# A helical minibinder against the molybdopterin synthase sulfur carrier subunit

The starting design is a 94-residue minibinder that rests its first and third helices against the molybdopterin synthase sulfur carrier subunit from Acidobacteriota.

Target sequence: MQIKVLFFGATADIAGKRSEELQVNEGATAKTVLAELFSRFPPLAAQKLHISIDQEYAREDSIVKNGNEVAVFTAVSGG

Starting design: SKEEREAKKVFRKIFRKLLELMDELWNIRKKIKKLSKKKARKELKKFRKKFDKHFNKLKKLAKKHPKKAAEPMGSLVDVDEELNKQIRKVEARN

This is the structural model for those sequences.
Amino acid sequence: MQIKVLFFGATADIAGKRSEELQVNEGATAKTVLAELFSRFPPLAAQKLHISIDQEYAREDSIVKNGNEVAVFTAVSGG
Amino acid sequence: SKEEREAKKVFRKIFRKLLELMDELWNIRKKIKKLSKKKARKELKKFRKKFDKHFNKLKKLAKKHPKKAAEPMGSLVDVDEELNKQIRKVEARN
């Protein structure tokens, strides 16, 4: 199935883009999506990330569905 | 239900604007590192006005569904605080 990943602020800088289409297996969770993103963009693994699915905050065990928008972002604070 | 759909619409509107404002502040933070104090102050003043306008509108919207809006509104408060920090950092430049 296909999802659209959106990047903001620090995650956009790390990924070098604002969005990416991603193919994932049926039954994939937010944790699965993050693991794939860490493989593609290793510096993301050093960030404390928040994730949303279709504009709602998600937990790591939240199921993603075909056509979902998955936003990946950090807390605002930083020095 | 109708009430749940309205609450979700309020949440999504606030959350979408939050992500936009977070992104803009991040990019302004990068931009002002390369600017003079005077130019950096101008950029932050411009964003201060934009942020305040949206934040005030979103506060009014959040009152319709305060429990659903609480988390993204809290994050907007964090954006406000980070903007103040950036202003103070620019004003502290030699």

Helix 1 supplies most of the interface. Its F15, L19 and M22 cover a patch that includes the target's F8, Y57, F73 and V76, while its D23, W26 and K30 reach the region around target G9, D13 and R18. Helix 3 adds packing against target Y57 and V76.

All structures and binding outcomes here are computational estimates, and none has been measured. Each step alters the current lead, the best design so far, and is compared with it.

## Step 1: R16->M, D23->E and E82->K

Binder R16 grazes target Q55, and binder E82 packs against target V76. Binder D23 hydrogen-bonds to the backbone of target G9 and forms a salt bridge with target R18.

With all three changed, predicted affinity is far lower, and the changes are dropped. The variant has no reliable pose. The longer glutamate may spoil the polar contacts at position 23, but its effect cannot be separated from the others.

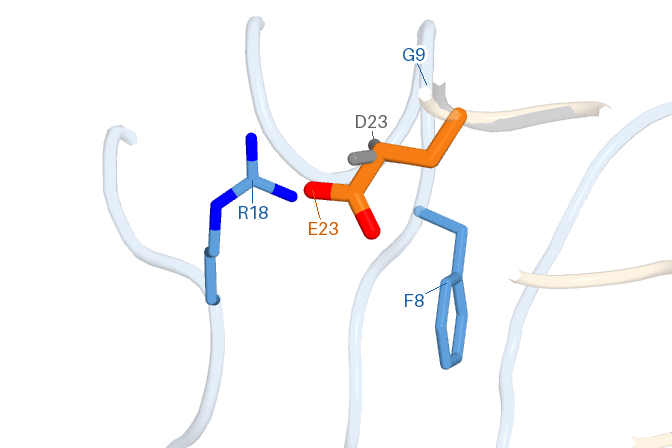
Binder D23->E, with the variant laid onto the earlier pose, showing the old side chain in gray, the new one in orange and target F8, G9 and R18 in blue. Here and below, any dashes link polar atoms that lie close in one sampled model; the text goes by what most predictions agree on, which may be fewer bonds.

## Step 2: F15->H

F15, on binder helix 1, lies against target S52, Q55, Y57 and F73.

Computed binding goes down, so phenylalanine stays. Histidine touches the same residues, and binder K8 even gains a salt bridge to target E56. The contacts alone do not explain the loss, though a more polar ring may suit the aromatic neighbors less well.

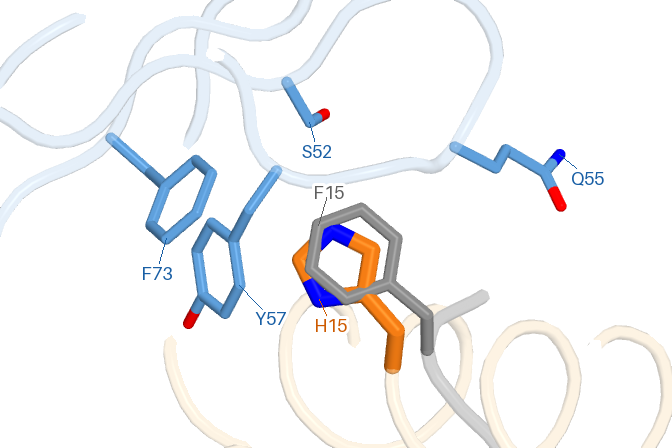
Binder F15->H beside target S52, Q55, Y57 and F73.

## Step 3: M22->G

Farther along helix 1, binder M22 rests on target V76.

By the model, the variant is less likely to bind, and it is set aside. Its placement is uncertain. Glycine removes the nonpolar side chain and tends to destabilize helices, either of which could contribute.

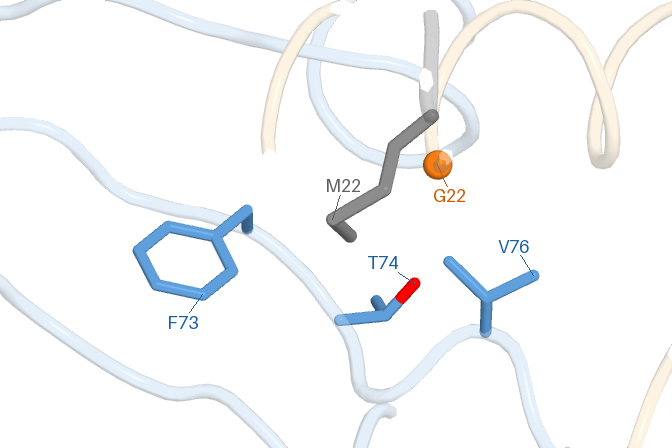
Binder M22->G with target F73, T74 and V76.

## Step 4: E71->L

E71, on binder helix 3, leans against Y57 in a target loop.

The modelled interface deteriorates, and glutamate is retained. Leucine still touches Y57, so no lost contact accounts for the result. The position may be partly exposed to water and better served by a polar side chain.

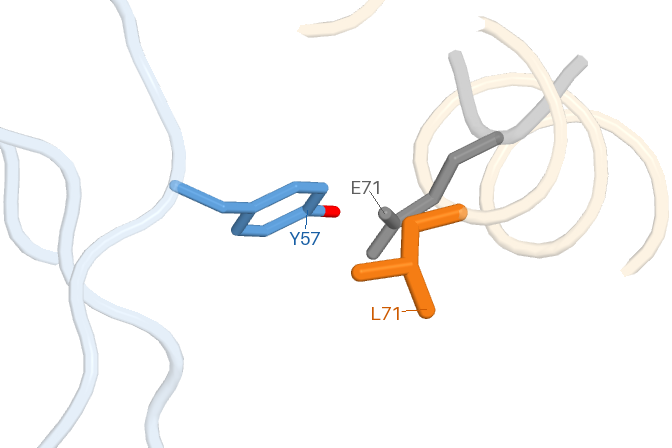
Binder E71->L next to target Y57.

## Step 5: R12->H

Binder R12 extends from helix 1 to the target's loop residue Q55.

Predicted affinity is lower with histidine, so arginine remains. No dependable pose emerges, but the shorter, stiffer side chain plausibly has trouble reaching the loop.

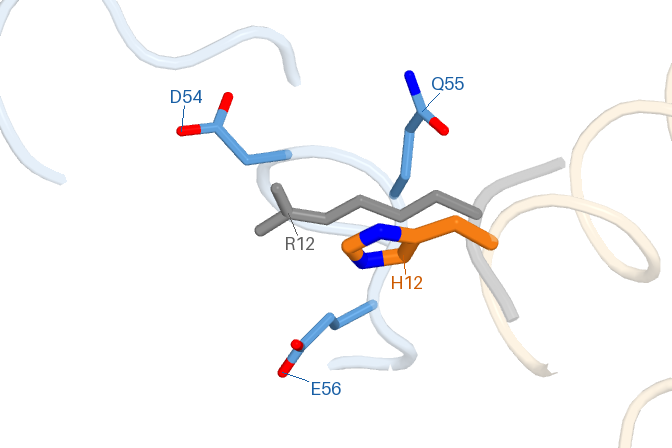
Binder R12->H near target D54, Q55 and E56.

## Step 6: K30->I

K30, on binder helix 1, packs against target D13 and pairs with its negative charge.

Computed binding falls, and the change is discarded. The model cannot place this variant with confidence. Isoleucine is unable to form the salt bridge, which is the likely cost.

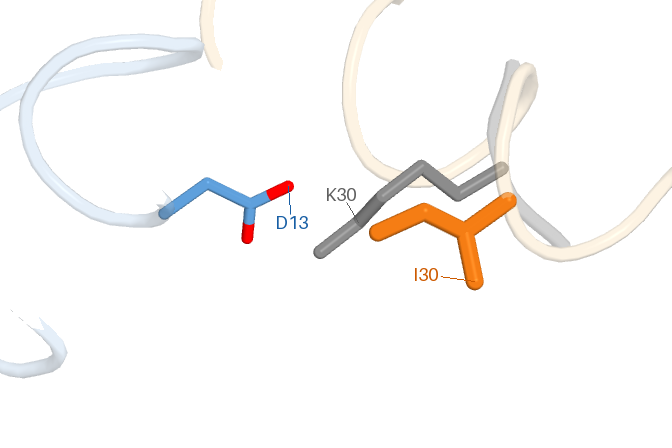
Binder K30->I with target D13.

## Step 7: K89->T

K89, on binder helix 3, has no persistent contact with the target.

Predicted affinity is essentially unchanged, and the starting design remains the current lead. Threonine also makes no lasting contact, suggesting that this position lies outside the working interface.

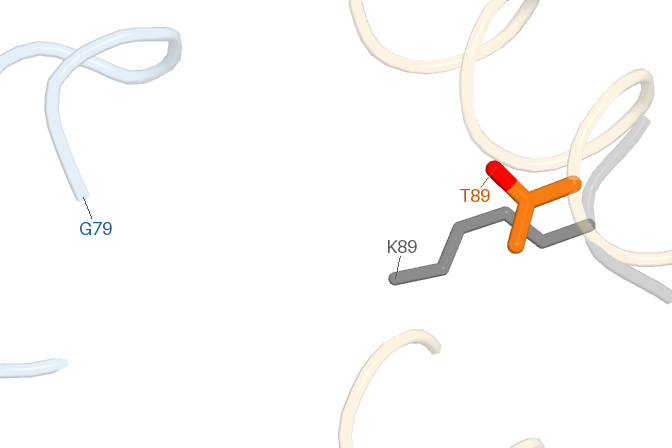
Binder K89->T, shown with target G79.

## Step 8: W26->Y

W26, on binder helix 1, covers target G9, A10 and D13 and hydrogen-bonds to D13.

The modelled interface improves, and this variant becomes the current lead. Tyrosine preserves both the packing and the hydrogen bond, while binder K8 gains a salt bridge to target E56. That bridge also appears in step 2, so it does not guarantee improvement. The smaller ring and its hydroxyl may simply fit this surface better.

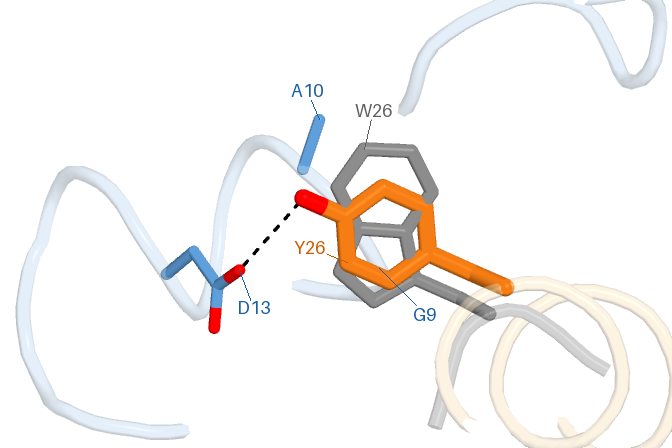
Binder W26->Y against target G9, A10 and D13.

## Step 9: K8->R

In the current lead, K8 on helix 1 forms a salt bridge with target E56.

Computed binding holds about level, and the change is not adopted. Arginine keeps the bridge and adds packing against E56. Either positive side chain seems adequate here.

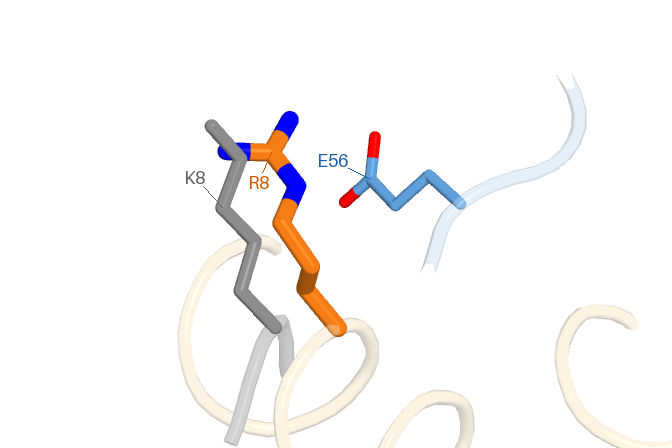
Binder K8->R beside target E56.

## Step 10: L18->F

L18, on binder helix 1, only brushes target Y57.

Predicted affinity is higher, and F18 joins Y26 in the current lead. The new ring reaches target F73 and V76, and binder M22 now also meets target F8 and F73. The larger side chain probably fills spare room and consolidates the hydrophobic center of the interface.

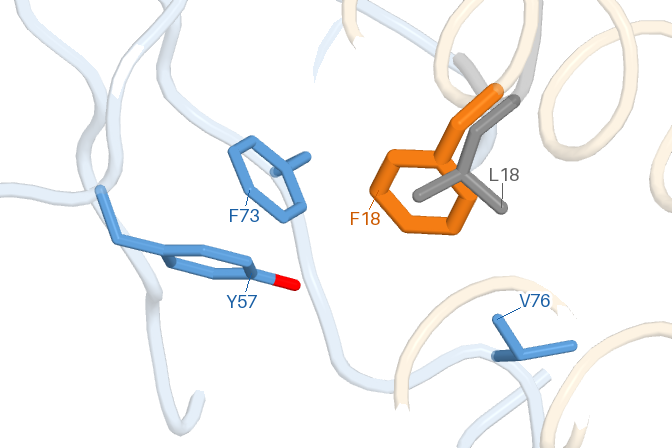
Binder L18->F among target Y57, F73 and V76.

## Step 11: L19->E

The adjacent binder residue, L19, sits on F8 and F73, both on target strands.

The model rates this variant far less likely to bind, so leucine stays. There is no trustworthy pose to inspect. Pressing a carboxylate against these rings would presumably strip away its water without offering a compensating charge.

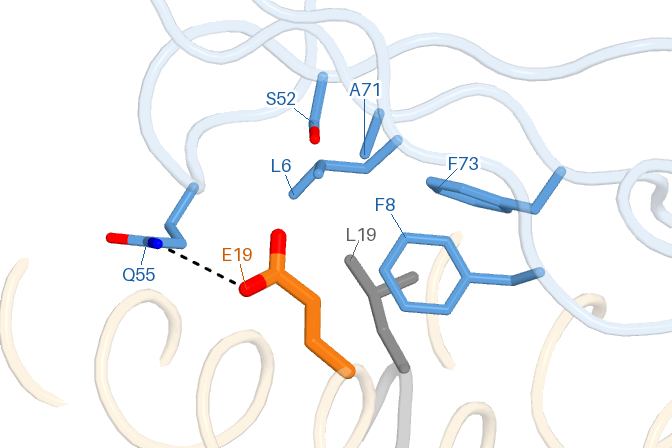
Binder L19->E with target L6, F8, S52, Q55, A71 and F73.

## Step 12: E71->K

This change reverses the charge of binder E71, which contacts target Y57.

The modelled interface is about as good as before, and the current lead stands. Lysine maintains the Y57 contact. Together with step 4, this suggests that polarity matters more here than the sign of the charge.

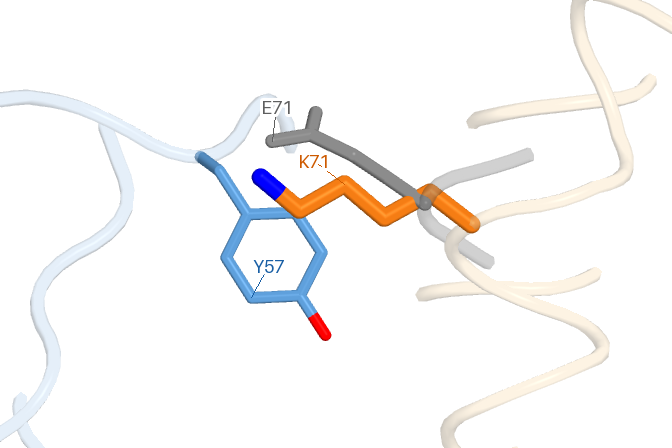
Binder E71->K next to target Y57.

## Step 13: D23->N, Y26->F and E71->V

Binder D23 touches target F8, hydrogen-bonds to the G9 backbone and pairs with R18. Binder Y26 covers target G9, A10 and D13, hydrogen-bonding to the last, and binder E71 meets target Y57.

Computed binding drops sharply, and none of the changes is kept. The pose is unresolved. Asparagine lacks the charge, phenylalanine lacks the hydroxyl, and valine makes position 71 nonpolar. Any of these could contribute.

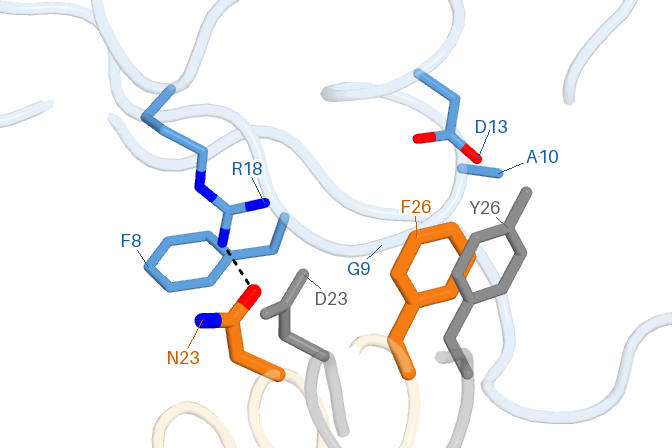
Binder Y26->F and D23->N with target F8, G9, A10, D13 and R18.

## Step 14: Y26->M

Here binder Y26, with its packing on target G9, A10 and D13 and its hydrogen bond to D13, is replaced alone.

Predicted affinity is much lower, so tyrosine remains. The model finds no convincing placement. Tryptophan and tyrosine both offer a flat ring and a hydrogen-bond donor, and methionine probably suffers from having neither.

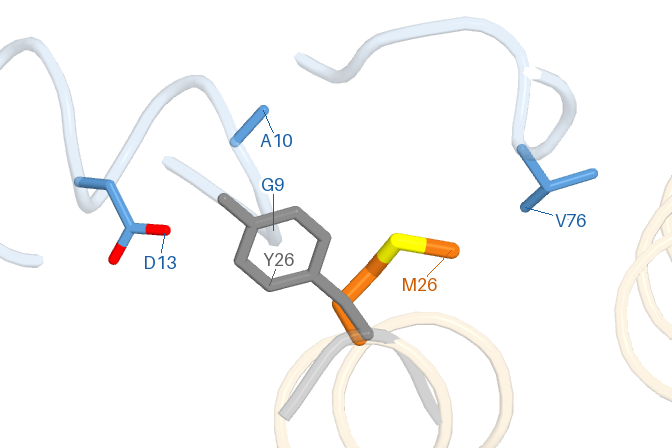
Binder Y26->M with target G9, A10, D13 and V76.

## Step 15: R16->T, M22->Y and E82->W

In the current lead, R16 forms a salt bridge with target E69. Binder M22 nestles against target F8, F73 and V76, and binder E82 also touches V76.

The modelled interface deteriorates greatly, and the set is rejected. T16 loses the bridge and only skims target Q55. Y22 keeps its packing and adds hydrogen bonds to the backbone and side chain of target T74, while W82 stays on V76. However, binder F18 loses target V76, and binder D23 loses target F8. The missing bridge or crowding by the larger rings may outweigh the new bonds, though no single change can be blamed.

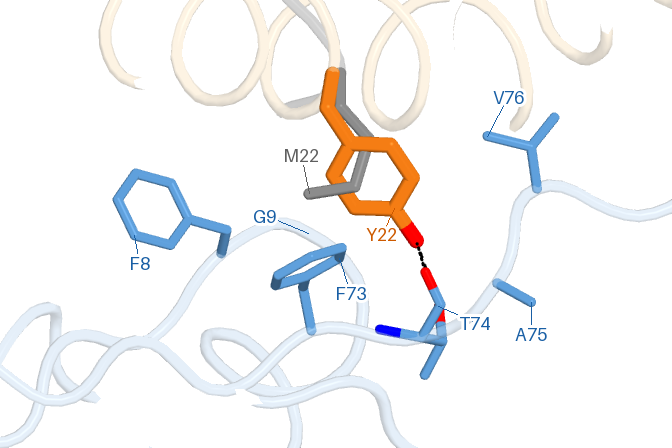
Binder M22->Y among target F8, G9, F73, T74, A75 and V76.

## Step 16: E71->H

Histidine replaces binder E71 at its contact with target Y57.

Computed binding is much the same, leaving the current lead in place. Histidine also lies against Y57, consistent with a position that tolerates varied polar side chains.

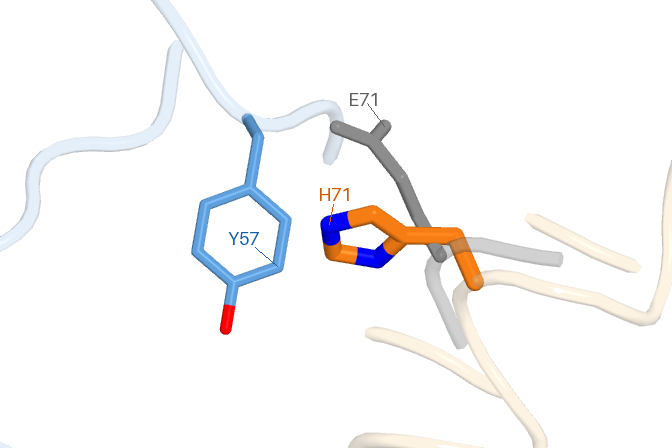
Binder E71->H next to target Y57.

## Step 17: K8->R, F15->I and E71->R

Binder K8 pairs with target E56, and binder E71 touches target Y57. Binder F15 contacts target S52, Q55, Y57 and F73.

Predicted affinity is higher, and all three changes enter the current lead. R8 keeps the bridge and packs against E56, I15 retains only Q55 and Y57, and R71 stays on Y57. Binder R12, L25 and P72 gain packing on target E56, V76 and Y57, respectively, while binder F18, D78 and V79 lose theirs on V76.

The smaller isoleucine may let the helices settle differently. K8->R alone is neutral in step 9, on an earlier lead, and the other changes are never isolated, so the gain belongs to the combination.

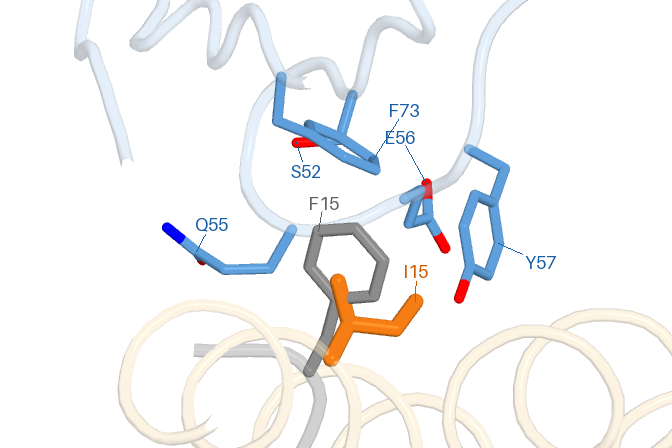
Binder F15->I with target S52, Q55, E56, Y57 and F73.

## The final design

The best design overall comes from step 17 and carries K8->R, F15->I, L18->F, W26->Y and E71->R. Its predicted affinity is far higher than that of the start, and its interface is modelled with confidence.

Final design: SKEEREARKVFRKIIRKFLELMDELYNIRKKIKKLSKKKARKELKKFRKKFDKHFNKLKKLAKKHPKKAARPMGSLVDVDEELNKQIRKVEARN

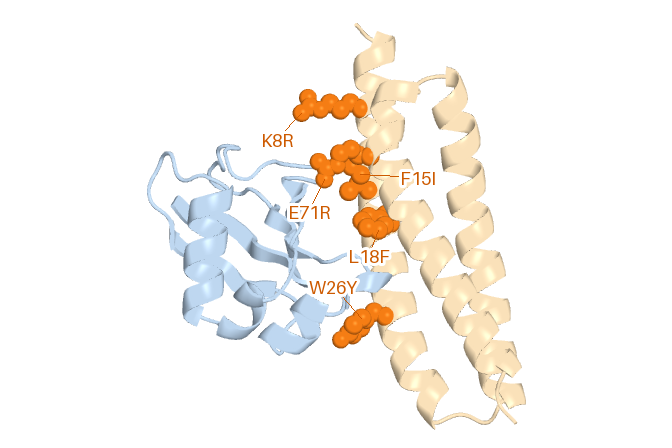
The final complex, with the target in pale blue, the binder in pale orange and side chains that differ from the start as orange spheres.

## What this target wants from a binder

The predictions favor a hydrophobic center on helix 1, with binder F18, L19, M22 and L25 covering the patch formed by target F8, F73 and V76. Beside it, position 15 appears to prefer a nonpolar side chain against target Q55 and Y57. Position 26 does best with an aromatic hydrogen-bond donor facing target D13, tyrosine ahead of tryptophan.

Around this center, the favored design matches charges. Binder R8 and R12 pair with target E56, binder R16 with target E69, binder D23 with target R18, and binder K30 with target D13. Binder R29 hydrogen-bonds to the target backbone at V76 and G79. On helix 3, a polar residue at 71 joins P72 and S75 around target Y57, while D78 and E82 meet the target stretch from A75 to S77.

The predictions argue against a negative charge at binder position 19, methionine at 26, glycine at 22, histidine at 12 or 15, isoleucine at 30 and leucine at 71. Replacing binder R16, D23 or E82 also calls for caution, although that evidence comes only from combined changes.